Target, a CHCH domain-containing protein from Saprolegniaceae: MSSNAPSTDSTALTCAAPIFGKECAGVNKAFLICKSKDENPRACLIPGEAVTTCVLKTLRTLETHCGPSYTAYKNAMDKNWHELKLCRKEQAAMEACYRDWKATQQQ

Starting design, an 80-residue minibinder: MLSEEEEKEIKLSIQAASILGYIQEYLEERGKSFEFPKDKEDFLKKLEELIEIVDDKALKKLLKEMKENVDEYYDRLFGN

The site is mostly helical. Binder helix 1 covers a hydrophobic surface that includes target L13, F20, F31, V55 and L56, hydrogen-bonds to target N28, and forms salt bridges with target K22 and E49. Binder helix 3 meets target L32, I33, K35 and S36, while a binder loop reaches target M77 and L84.

All structures and binding effects described here are computed, not measured. Each candidate carries edits to the best binder so far, called the template, and is compared with it.

## Candidate 1

I14→F + K61→N + R76→S is predicted to bind worse. F14 retains the isoleucine's hydrophobic partners and adds target T8, which binder I10 releases. N61 loses the hydrogen bond to the target S36 backbone, while position 76 stays peripheral. Either lost contact may contribute, and the starting design remains the template.

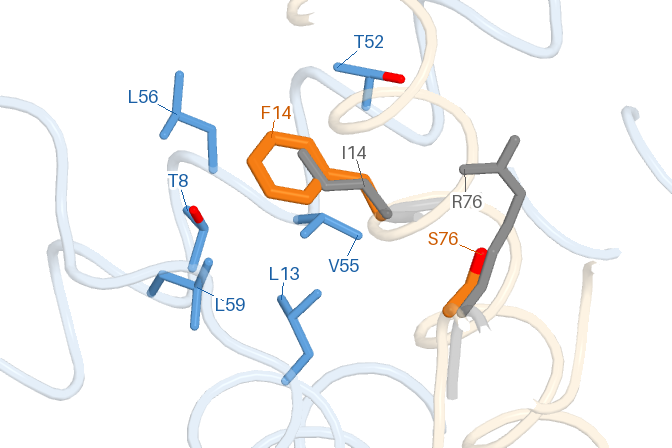
I14→F and R76→S, with old side chains gray, new ones orange, and target residues including T8, L13 and V55 blue. The close-ups each come from a single predicted structure, whose polar contacts are dashed; the text follows the consensus of the predictions, so the two can differ.

## Candidate 2

With Q24→M, the modelled interaction gets stronger. Glutamine only grazes target A17, P18 and L84, whereas methionine settles against target P18, whose nonpolar ring plausibly prefers it to an amide. Binder Q15 and S18 also gain hydrogen bonds to target T52 and N28, respectively. This candidate becomes the template.

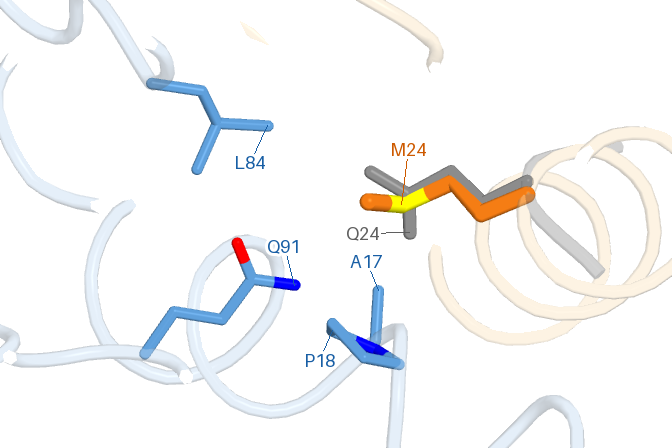
Q24→M with target A17, P18, L84 and Q91.

## Candidate 3

I10→L + D56→E + L62→Y gives a predicted gain. Y62 keeps the leucine's contact with target L32 and extends to target K35, whose aliphatic stem can support an aromatic ring. L10 still meets target T8, and E56 just reaches target K29. Helix 1 packing also broadens. No edit can be credited alone, and all three are carried forward.

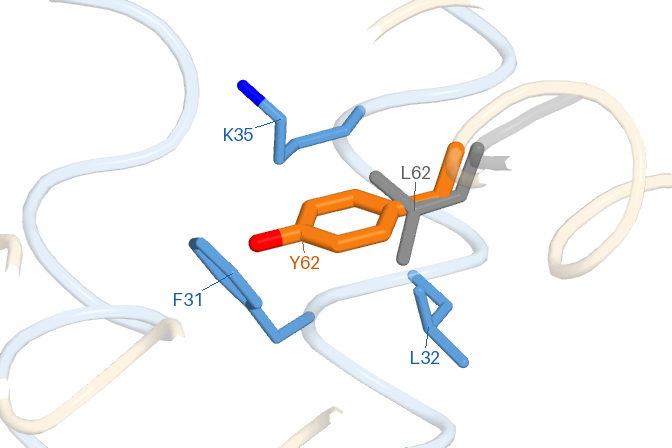
L62→Y with target F31, L32 and K35.

## Candidate 4

L20→K + F34→Q + K61→H produces a large predicted loss. L20 rests on target T14 and A17, contacts that lysine largely abandons, perhaps because its charge suits this patch poorly. H61 loses both the hydrogen bond to target S36 and the salt bridge to target E39. Position 34 has little contact to lose. The template stands.

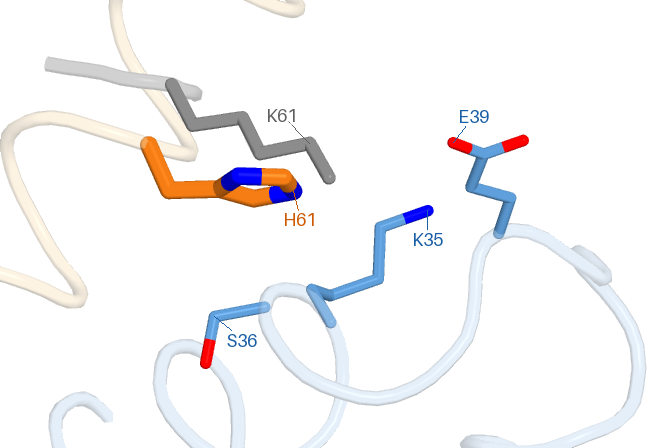
K61→H with target K35, S36 and E39.

## Candidate 5

E68→K leaves predicted binding about the same and is not kept. Neither side chain contacts the target steadily, which probably explains why the charge reversal matters so little.

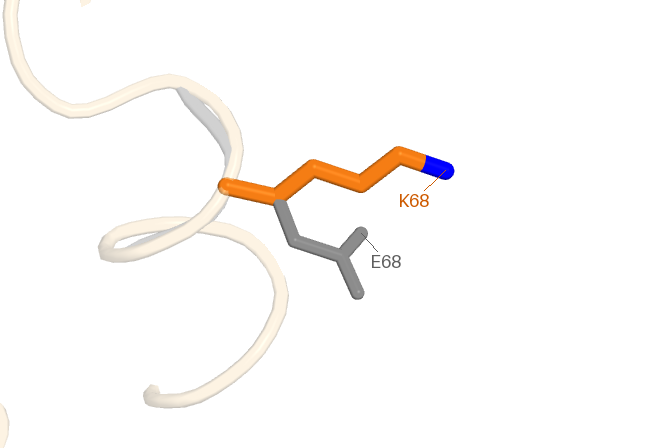
E68→K, with no target residue near enough to draw.

## Candidate 6

For A58→W, the modelled interaction is essentially unchanged. Tryptophan adds target K29 to the alanine's partners, target L32 and I33, but binder L59 loses its contact with target L32. The added bulk may simply trade one contact for another. The template keeps alanine.

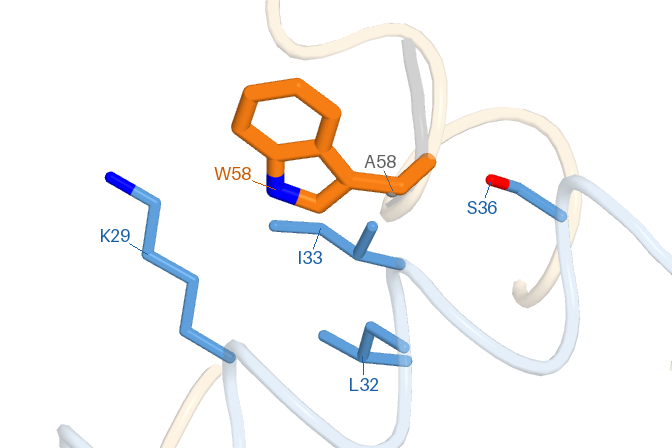
A58→W with target K29, L32, I33 and S36.

## Candidate 7

E25→V + A58→L + K61→R is predicted to bind about as well as the template. V25 exchanges a salt bridge with target K22 for packing against target P18, G21 and K22. L58 keeps the alanine's partners, and R61 holds target S36 but loses target E39. New packing may offset the missing charge pairs. None of the edits is kept.

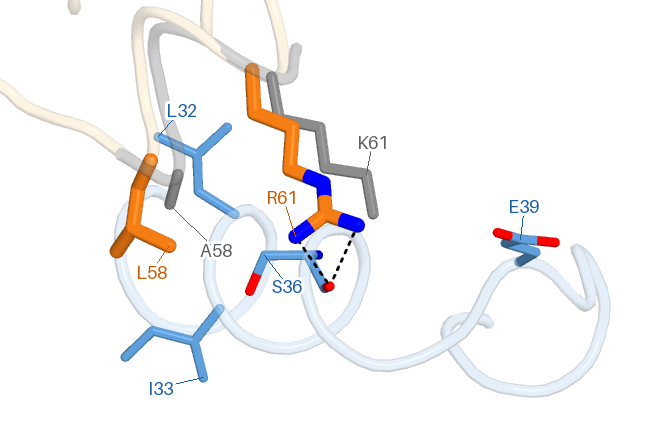
A58→L and K61→R with target L32, I33, S36 and E39.

## Candidate 8

With L20→Y + E25→F + F78→R, the modelled interaction gets much weaker. Y20 leaves target T14 and A17, and R78 also gives up target T14, although its backbone hydrogen-bonds to target S10. F25 replaces the salt bridge to target K22 with packing. Because candidate 7 tolerates losing that bridge, reduced hydrophobic cover around target T14 is a likelier cause. The edits are dropped.

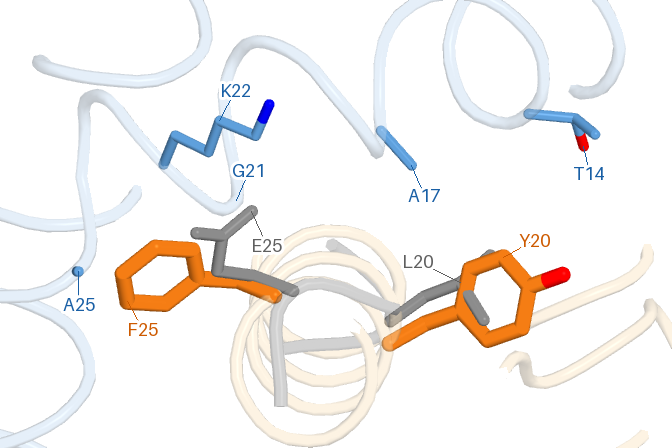
E25→F and L20→Y with target T14, A17, K22 and A25.

## Candidate 9

I14→E + I19→L + K61→R yields neither a predicted gain nor a loss. L19 and R61 preserve their predecessors' contacts. E14 stays against target L13 and V55 but leaves target T52 and L56. A carboxylate on a hydrophobic surface is usually costly, and the contacts do not explain this tolerance. The template is unchanged.

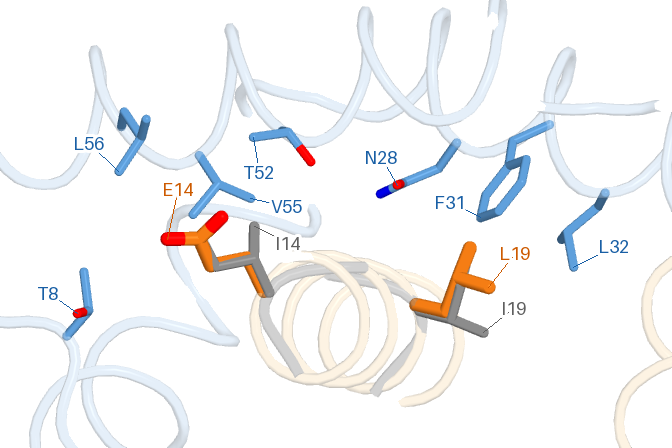
I14→E and I19→L with target residues including F31, L32, V55 and L56.

## Candidate 10

K61→S + L77→N + F78→N is predicted to bind worse and is discarded. S61 still touches target S36 but loses the hydrogen bond there and the salt bridge to target E39. Neither asparagine makes a lasting contact, and target T14 loses the packing of binder F78 and L20. This candidate alone cannot separate these losses.

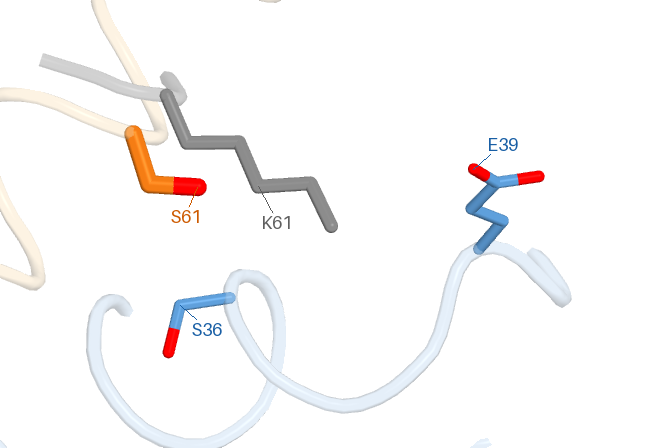
K61→S with target S36 and E39.

## Candidate 11

After L59→F + Y62→Q + G79→I, predicted binding stays level. Positions 59 and 62 both remain against target L32, and Q62 hydrogen-bonds to target K35, possibly compensating for the lost ring packing. I79 lacks the glycine's backbone hydrogen bond to target S10. The template is retained.

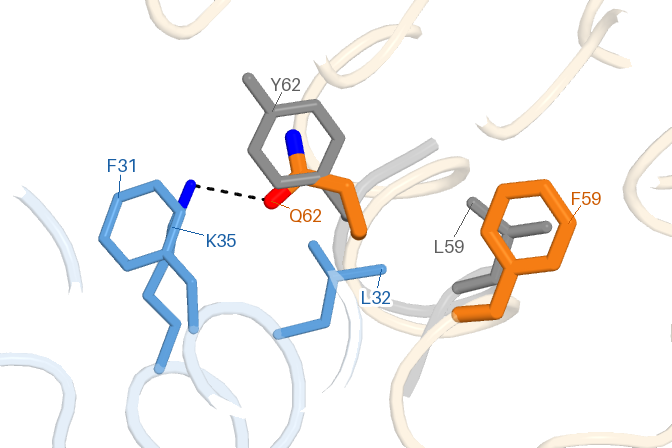
Y62→Q and L59→F with target F31, L32 and K35.

## Candidate 12

K61→S alone makes no appreciable difference to the modelled interaction and is not adopted. The hydrogen bond to target S36 and the salt bridge to target E39 disappear again, so both seem dispensable. The predicted loss in candidate 10 therefore more likely involves the edits at binder positions 77 and 78.

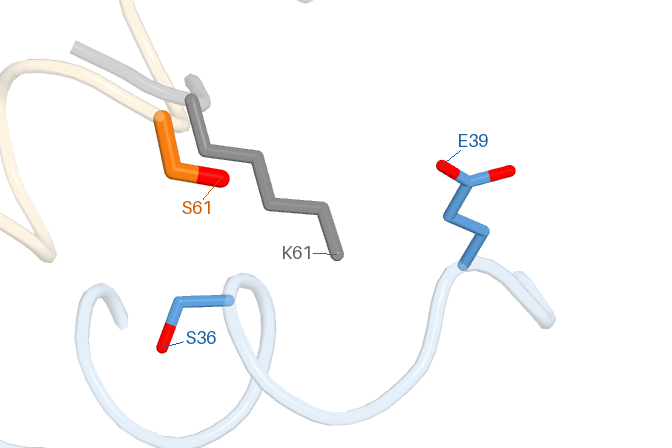
The single edit K61→S with target S36 and E39.

## Candidate 13

S18→V + A58→Y + G79→E is predicted to bind far worse. S18 hydrogen-bonds to target N28 through both side chain and backbone, whereas valine, lacking a hydroxyl, only rests against target N28 and V51. This may leave the target's amide unsatisfied within the interface. Y58 gains contacts with target S36 and K37, and E79 loses the backbone bond to target S10. No edit is carried forward.

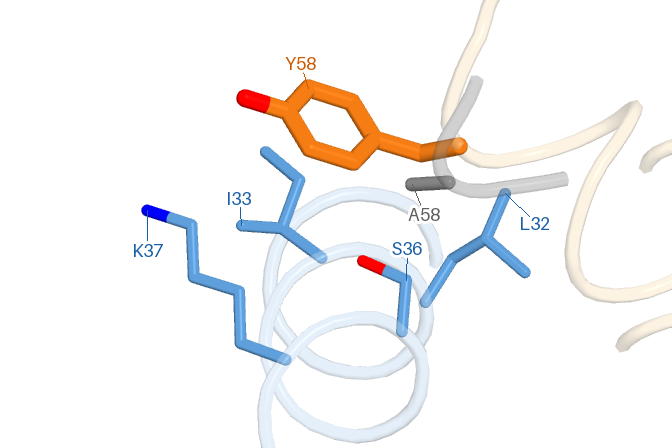
A58→Y with target L32, I33, S36 and K37.

## Candidate 14

K11→Y + A17→L + E25→L makes the modelled interaction much weaker. Y11 and L25 forfeit salt bridges to target E49 and K22, respectively. Binder A17 fits against target L13 and F20, but leucine trades target F20 for target T14, and binder L20 loses its packing. Crowding at position 17 is a plausible cause, though the charge losses may contribute. The template stays.

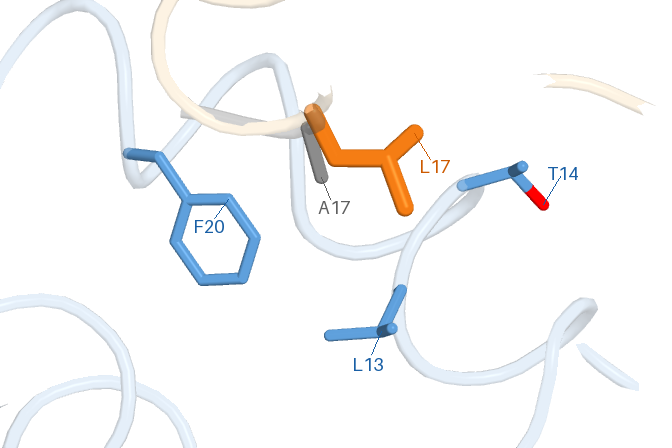
A17→L with target L13, T14 and F20.

## Candidate 15

E56→H + A58→G + E65→D results in a predicted loss. H56 gains contact with target L32, but G58 gives up the alanine's packing against target L32 and I33, and the shorter D65 no longer pairs with target K35. Glycine may also destabilize binder helix 3. The edits are set aside, their separate effects unresolved.

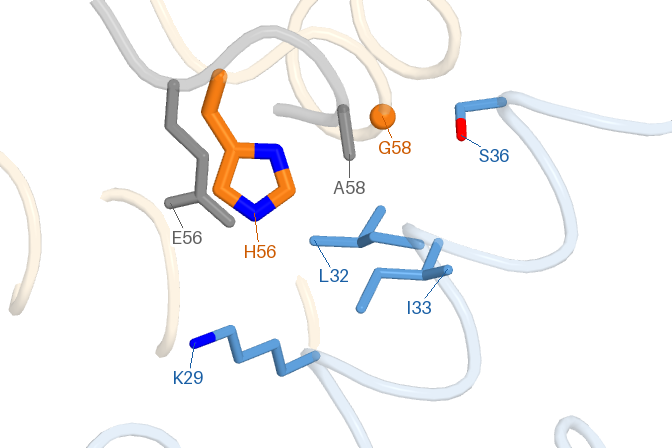
A58→G and E56→H with target K29, L32, I33 and S36.

## Candidate 16

E28→I is predicted to bind much like the template, which is kept. Isoleucine loses the salt bridge to target K22 and finds no stable partner. Binder E25 pairs with the same lysine, which may make E28 redundant.

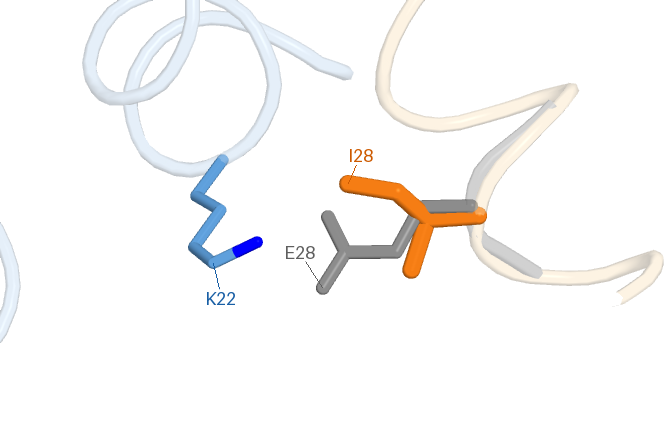
E28→I with target K22.

## Candidate 17

With G79→E, the modelled interaction holds steady despite losing the backbone hydrogen bond to target S10. The edit is not kept. This result points to positions 18 and 58 in candidate 13. Since position 58 accepts tryptophan, S18→V is the leading suspect, although it is never tested alone.

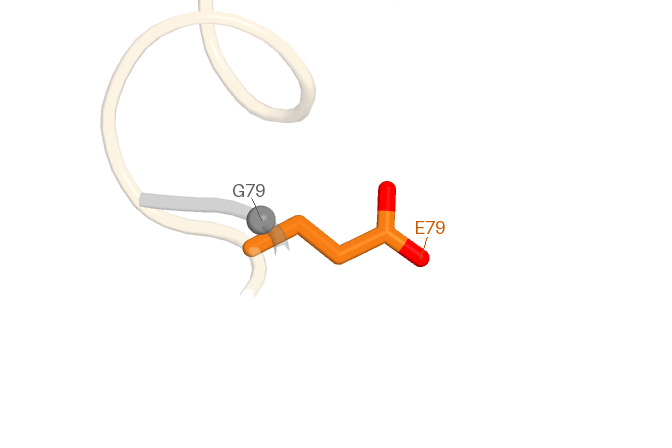
G79→E, with no target residue close enough to show.

## Final design

Candidate 3 is the best overall. It carries I10→L + Q24→M + D56→E + L62→Y and is predicted to bind far better than the starting design, with a confidently modelled interface.

Final sequence: MLSEEEEKELKLSIQAASILGYIMEYLEERGKSFEFPKDKEDFLKKLEELIEIVDEKALKKYLKEMKENVDEYYDRLFGN

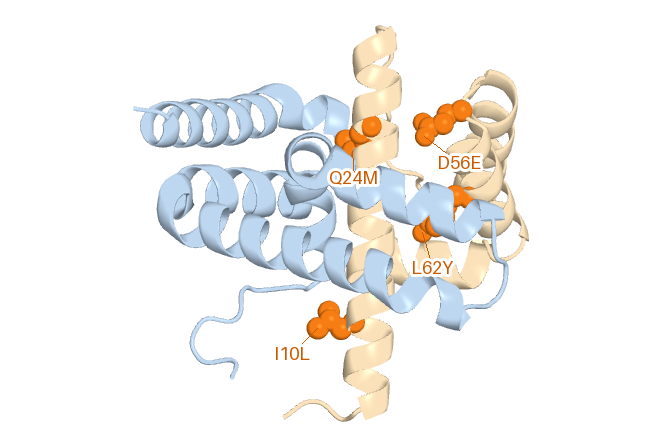
The final complex, with the target pale blue, the binder pale orange, and side chains that differ from the start as orange spheres.

The predictions favor an interface carried by binder helix 1. The clearest gain comes from a flexible nonpolar side chain, methionine, at position 24 against target P18. Combined edits suggest keeping a small residue at 17 against target L13 and F20, a hydrogen-bonding serine at 18 for target N28, and possibly lysine at 11 for target E49. They also favor hydrophobic cover of target T14 by binder L20 and F78. On binder helix 3, the favored arrangement packs positions 58 and 62 against target L32, with binder Y62 and E65 engaging target K35. Binder E35 and F36 contact the region around target L84 but remain untested.

The changes to avoid, all inferred from combined edits, are bulk at binder position 17, valine at 18, lysine or tyrosine at 20, polar or charged residues at 78, and perhaps glycine at 58. The polar contacts of binder positions 28, 61 and 79 can each be lost at little predicted cost, and extra bulk at 58 brings no predicted gain.